# Reshaping a minibinder against an FHA domain

The starting design is a 78-residue minibinder that rests its second and third helices against an FHA domain-containing protein from Chloroflexota.

Target sequence: MDLTMTIIIMSGVEDGTQLPFDANADGAINEGHWKISIGRREDNVLRLRNDTFVSRQHAYLHWRDSRWWLEDNSSTNGTFIENKSDFFNDIPVKGIVPIEVGQLFRIGRTWLRIQSDG

Starting design: METAREAVERLAREAREEVRRLAREGDFNGFRELAREILREVAAVGDYDPEVHAELNAEGRRQLELYIRVREEERRAQ

The two are predicted to dock like this:
């Protein structure tokens, strides 16, 4: 699978960090499904070590069916996405939901987005 | 007296420079707090309704795009 993705951290001490990922080097691939772990523990693909509100294994990003999905892994402080219909009320992720490139999501207290291809 | 729609337009205009400042500083949580303050002020106007809410939501989206653009420009300049 020839696929890359960049995460932009939007808040906290790591604000502005661009984290490139490559499906051939990062995470796990199974028949067109690319899975990227998110958490505070150092063996996560996307490690958020500076946010104490992030669980050790907090969430996953999935590329499958030609789109991104965000899954909450029963995190203590939750996973959220921005609400395009109501900018002021974040939507808690229960299980797994689709997300779009550029759509803001929050892991613990850290806001992130998938960088648009341009 | 000022209507809710007029309040959205005024508060958005007044907030624009503060949004730019927060973006240059990288204070995303401050940006979101500013957006919540504007919502509270508009919601206190007696004629707040779903159409005004939609306009406020659209303005919040425009301010987010401004924040992102200014933050990216600031990051690249460093």
């Amino acid at each position: 699978m020839d696929l890359t993705m960049t995460i932009i951290i939007m808040s906290g001490v790591e604000d502005g960090t661009q984290l490139p990922f490559d499906a051939n080097a990062d995470g796990a691939i199974n028949e067109g499904h690319w899975k990227i772990s998110i958490g505070r523990r150092e063996d996560n693909v996307l490690r958020l070590r500076n946010d104490t509100f992030v669980s050790r294994q907090h969430a996953y990003l999935h590329w499958r069916d030609s789109r991104w999905w965000l899954e909450d892994n029963s995190s203590t402080n939750g996973t959220f996405i921005e609400n395009k219909s109501d900018f002021f009320n974040d939507i808690p992720v229960k299980g797994i939901v689709p997300i779009e490139v550029g759509q803001l999501f929050r892991i613990g207290r850290t806001w992130l987005r998938i960088q648009s291809d341009g | 007296m000022e209507t809710a729609r007029e309040a959205v337009e005024r508060l958005a205009r007044e907030a624009r420079e503060e949004v730019r400042r927060l973006a240059r500083e990288g204070d995303f949580n401050g940006f979101r707090e500013l957006a919540r303050e504007i919502l509270r002020e508009v919601a206190a106007v007696g004629d707040y309704d779903p159409e005004v809410h939609a306009e406020l939501n659209a303005e919040g989206r425009r301010q987010l795009e401004l924040y992102i653009r200014v933050r990216e420009e600031e990051r690249r300049a460093q």

Both helices gather around a target loop carrying Phe87 and Phe88, whose backbone forms hydrogen bonds with binder Asn57. Binder Phe28 sits in another patch, made of target Met10, Ser11, Leu104 and Trp111, and salt bridges supplement these contacts. All structures and outcomes here come from computer predictions assessed at the interface, with nothing measured in a lab. Each mutant is built on, and compared with, the best design so far: the working design.

1. What does Asn57→Leu do in helix 3? It makes binding less likely, by the model. Asparagine hydrogen-bonds to the backbone of target Lys84 and Phe87, which a leucine side chain cannot do. That loss is a plausible cause, though the mutant cannot be placed reliably on the target.

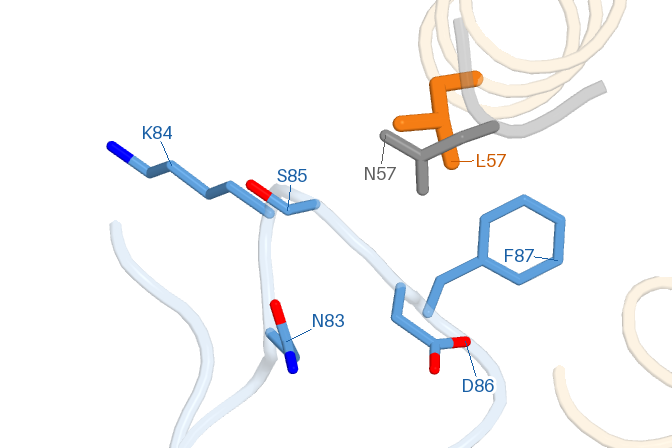
Asn57→Leu beside target residues Asn83 to Phe87, with the old side chain in gray, the new one in orange and the target's residues in blue. Each close-up shows one of several predicted models, with close polar atoms joined by dashes; a bond that most other predictions lack is treated as absent in the text.

2. How do Glu33→Arg and Ile68→Met fare together? The predicted chance of binding hardly moves. Neither residue at binder position 33 keeps a hold on the target. Met68, in helix 3, retains target Met10 and adds Leu104, while other contacts come and go, including the loss of Met10 by binder Phe28. Neither replacement is kept.

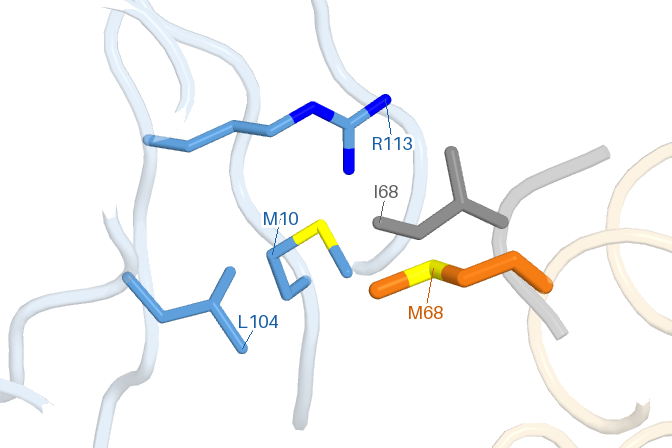
Ile68→Met with target Met10, Leu104 and Arg113.

3. What about Phe28→Val in helix 2? The model finds this mutant far less likely to bind and offers no trustworthy arrangement for it. The phenylalanine ring lies against target Met10, Ser11, Leu104 and Trp111. Valine is also hydrophobic, but probably too short to span that patch.

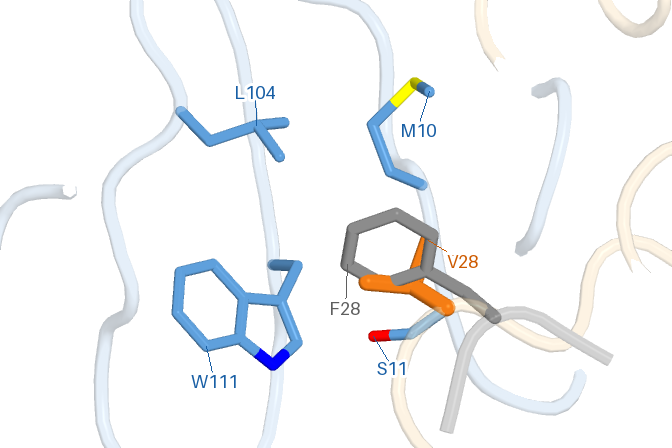
Phe28→Val with target Met10, Ser11, Leu104 and Trp111.

4. Does Asn29→Ile, one position along, change anything? Binding is about as likely as before in the prediction, so asparagine stays. It only grazes target Trp111, and isoleucine merely brushes Trp111 and Ser11. A greasier side chain seems to offer little when it makes so little contact.

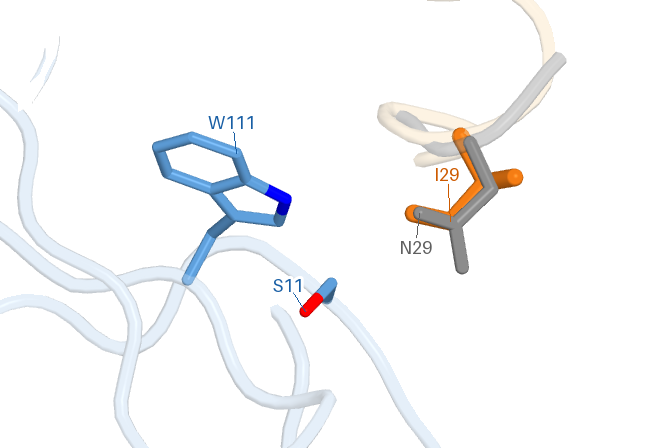
Asn29→Ile with target Ser11 and Trp111.

5. What comes of Arg75→His, near the end of helix 3? The model sees no real difference in the odds of binding, and the replacement is set aside. Arginine rests against target Gly16, which histidine scarcely reaches, suggesting that this contact contributes little.

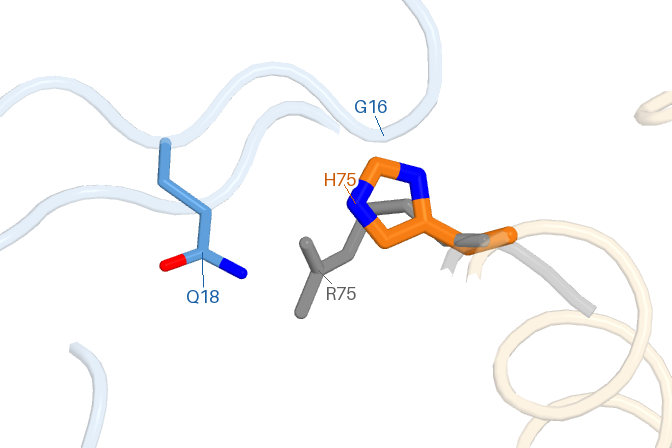
Arg75→His with target Gly16 and Gln18.

6. What happens with Arg32→Leu and Arg61→Met together? The mutant is computed to be about equally likely to bind and is not adopted. Salt bridges to target Asp90 and Glu82 disappear, but binder Leu32 still meets target Trp111, and binder Met61 lies against target Lys84 and Phe87. Nonpolar packing may make up for the missing charge pairs.

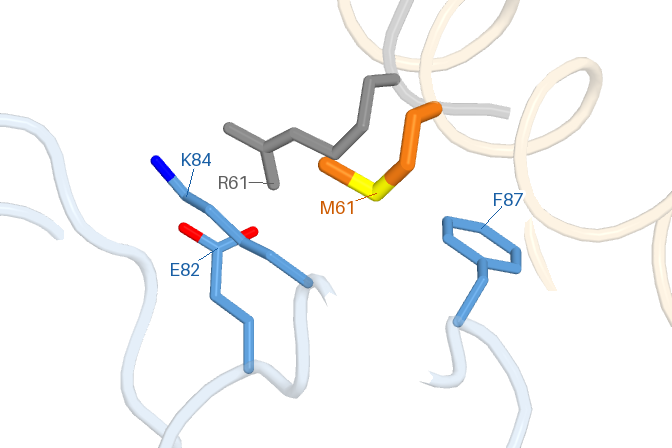
Arg61→Met with target Glu82, Lys84 and Phe87.

7. How does helix 2 take Leu39→Arg? The modelled likelihood of binding holds level, and leucine remains. Both side chains lean on target Phe88, so the hydrocarbon stretch of arginine can apparently stand in for leucine against the ring.

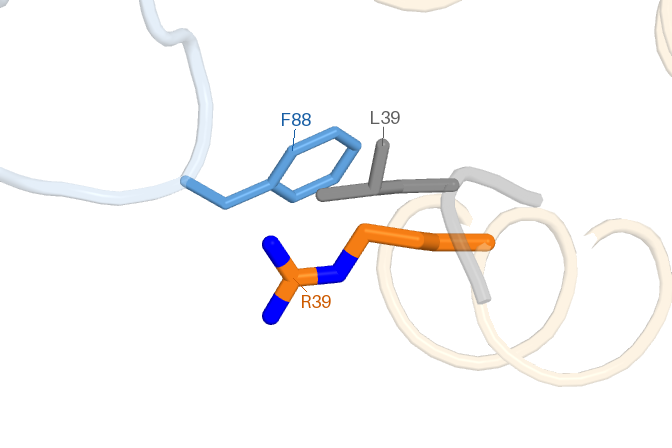
Leu39→Arg with target Phe88.

8. What if Arg61→Glu reverses a charge in helix 3? Binding becomes less likely, according to the model. The salt bridge to target Glu82 and the contact with Phe87 both go, leaving a faint touch on target Lys84. Methionine also gives up the bridge, so the likelier problems are lost packing and a negative charge near Glu82.

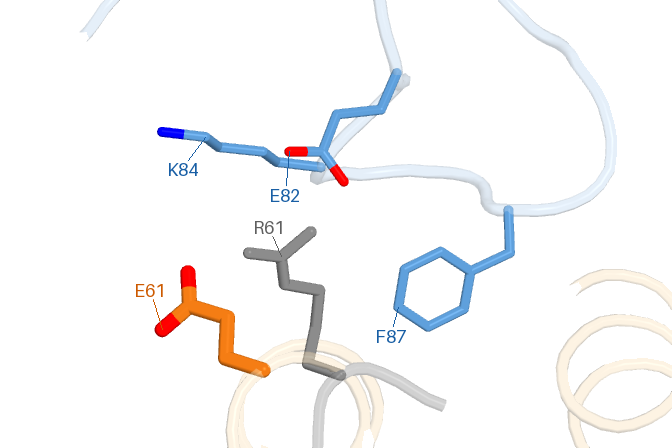
Arg61→Glu with target Glu82, Lys84 and Phe87.

9. Where do Phe28→Tyr and Arg61→Pro lead? The pair lowers the predicted chance of binding. Binder Tyr28 keeps target Leu104 and Trp111 but loses Met10 and Ser11. Proline still touches target Phe87, but cannot pair with Glu82 and tends to disrupt helices. Either replacement, or both, could be responsible.

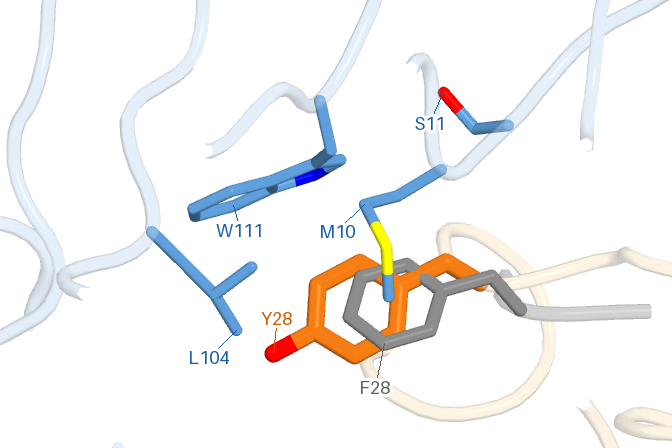
Phe28→Tyr with target Met10, Ser11, Leu104 and Trp111.

10. And Phe28→Trp on its own? By the model, this mutant is less likely to bind. The larger ring reaches target Ser11, Leu104 and Trp111 but misses Met10, and binder His53 loses its hydrogen bond to target Asp86. Taken with valine, this suggests a patch that selects for shape as well as hydrophobicity.

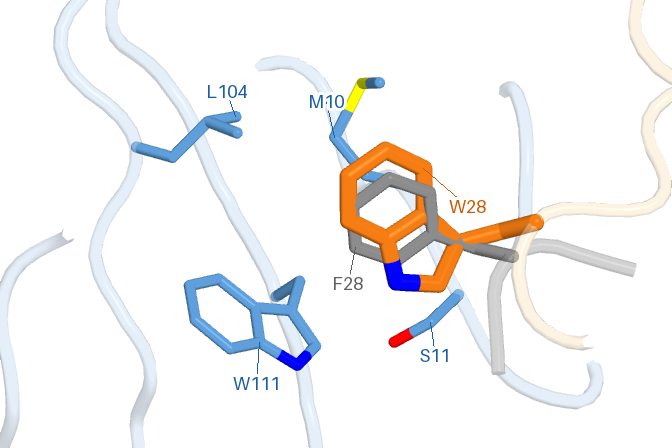
Phe28→Trp with target Met10, Ser11, Leu104 and Trp111.

11. What does Gly60→Met bring to helix 3? It raises the predicted likelihood of binding, and this mutant becomes the working design. Glycine hardly reaches target Phe87, whereas methionine nestles against both Phe87 and Phe88, probably filling empty space beside the rings. Binder Arg61 also comes to rest against target Lys84, despite their like charges.

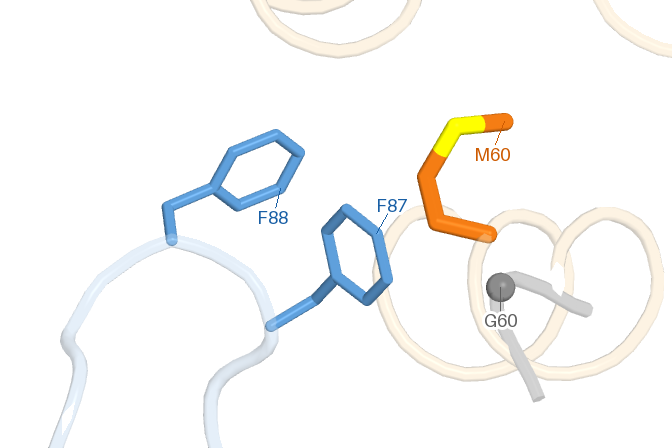
Gly60→Met with target Phe87 and Phe88.

12. How do Leu39→Lys and Met60→Trp compare? Together they leave the design less likely to bind in the model. Lysine preserves the contact with target Phe88, but tryptophan touches only Phe87. A rigid ring may fit less well than flexible methionine, although its effect cannot be separated from that of lysine.

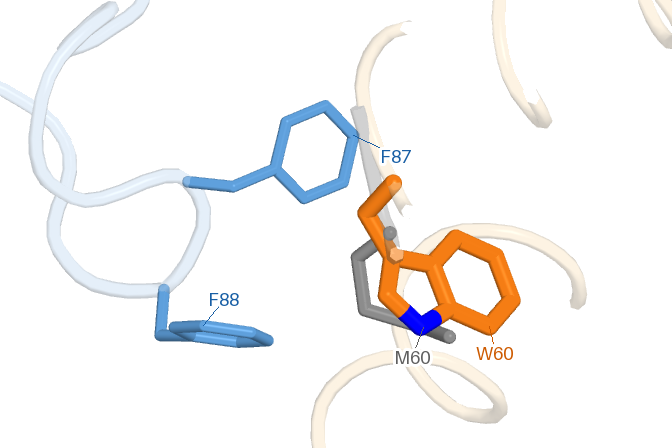
Met60→Trp with target Phe87 and Phe88.

13. Does Leu56→Val matter in helix 3? Yes, the computed odds of binding fall. Both residues touch target Phe88, so the contacts offer no clear explanation. Valine is shorter and less comfortable in a helix, and either property might contribute.

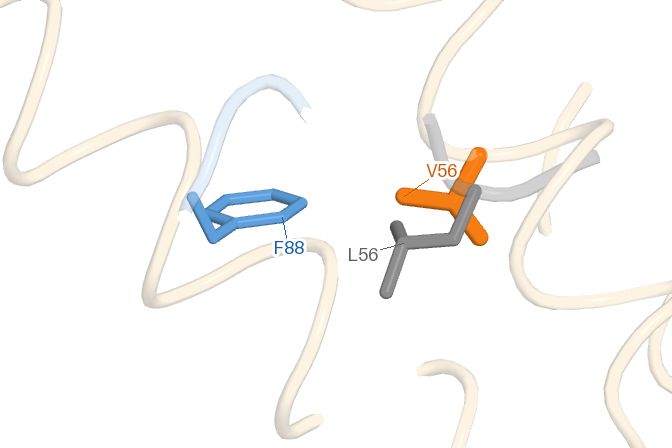
Leu56→Val with target Phe88.

14. What is the effect of Asn57→Ser? The model rates the mutant more likely to bind, and serine joins the working design. Before the replacement, asparagine hydrogen-bonds to the backbone of target Lys84, Ser85 and Phe87; serine keeps only the bond to Phe87. The contacts alone do not explain the gain. Perhaps a small polar residue fits the loop more easily while supplying a bond that leucine cannot.

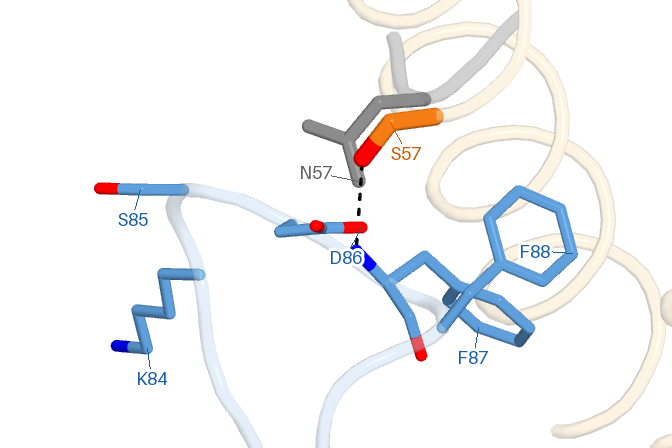
Asn57→Ser with the target loop from Lys84 to Phe88.

15. What follows from Ile68→Asn? Binding is predicted to be less likely. Isoleucine sits against target Met10, while asparagine only skims Met10 and Arg113, and binder Glu72 loses its salt bridge to that arginine. New hydrogen bonds from binder Arg32 and Arg61 to the target backbone apparently do not compensate. With methionine tolerated earlier, the position seems to prefer nonpolar residues.

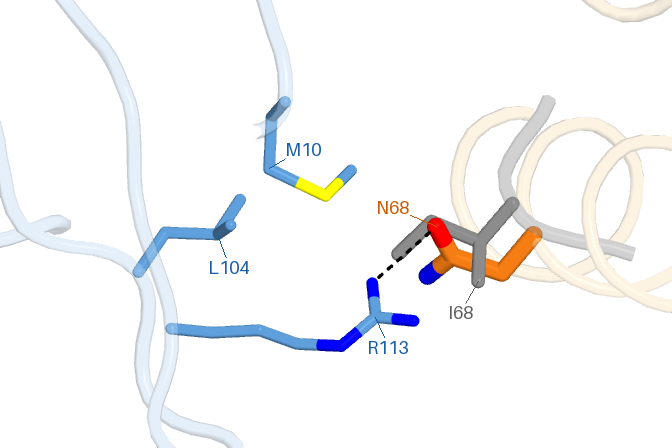
Ile68→Asn with target Met10, Leu104 and Arg113.

16. How does helix 2 respond to Asn29→Tyr with Arg36→Leu? The mutant is more likely to bind, by the model, and both replacements are carried forward. Where asparagine only grazes target Ser11 and Trp111, tyrosine lies against both and hydrogen-bonds to Trp111 and the backbone of target Arg109. Leucine turns a glancing touch on target Phe88 into hydrophobic packing. Both look useful, but neither is tested alone.

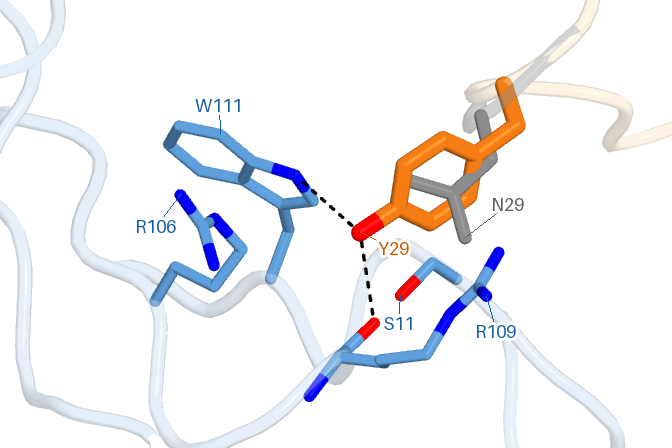
Asn29→Tyr with target Ser11, Arg106, Arg109 and Trp111.

17. What does Arg32→Leu do by itself? It leaves the predicted chance of binding essentially unchanged, so arginine stays. Leucine gives up the salt bridge to target Asp90, keeps Trp111 and adds Phe87. Binder Tyr29 meanwhile lets go of target Trp111 and hydrogen-bonds to Ser11. These gains and losses may roughly cancel.

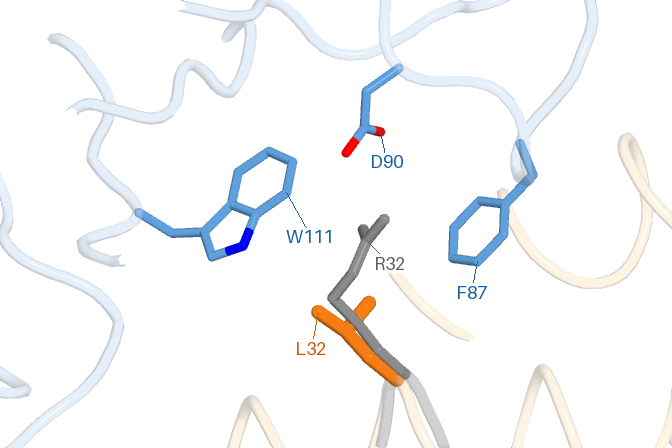
Arg32→Leu with target Phe87, Asp90 and Trp111.

The best design overall is mutant 16, which carries Asn29→Tyr, Arg36→Leu, Asn57→Ser and Gly60→Met. The model is confident in its interface and finds it far more likely to bind than the starting design.

Final design: METAREAVERLAREAREEVRRLAREGDFYGFRELALEILREVAAVGDYDPEVHAELSAEMRRQLELYIRVREEERRAQ

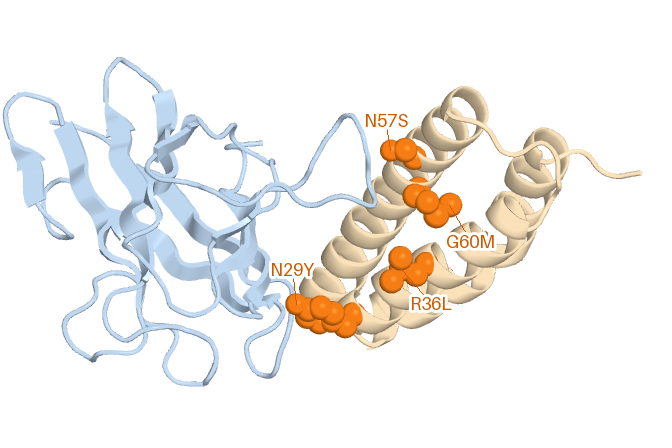
The final complex, with the target in pale blue, the binder in pale orange and the side chains that differ from the start as orange spheres.

The predictions favor a binder that surrounds target Phe87 and Phe88 with nonpolar side chains: Phe31, Ala35, Leu36 and Leu39 from helix 2, and Leu56, Met60 and Leu64 from helix 3. Methionine is preferred to glycine at binder position 60, while position 57 does best with small, polar serine bonding to the loop's backbone.

At the patch around target Met10 and Trp111, they favor phenylalanine at binder position 28 and a hydrophobic residue at 68. Tyrosine at 29 offers both a ring and hydrogen bonds, though its benefit is seen only alongside Leu36. Binder positions 32, 39 and 75 are more forgiving, and the salt bridges to target Asp90 and Glu82 appear replaceable when packing remains.

The predictions argue against shrinking or enlarging binder Phe28, shortening Leu56, or placing leucine at 57, glutamate at 61 or asparagine at 68. Tryptophan at 60 and proline at 61 also deserve caution, although each is tried only as part of a pair.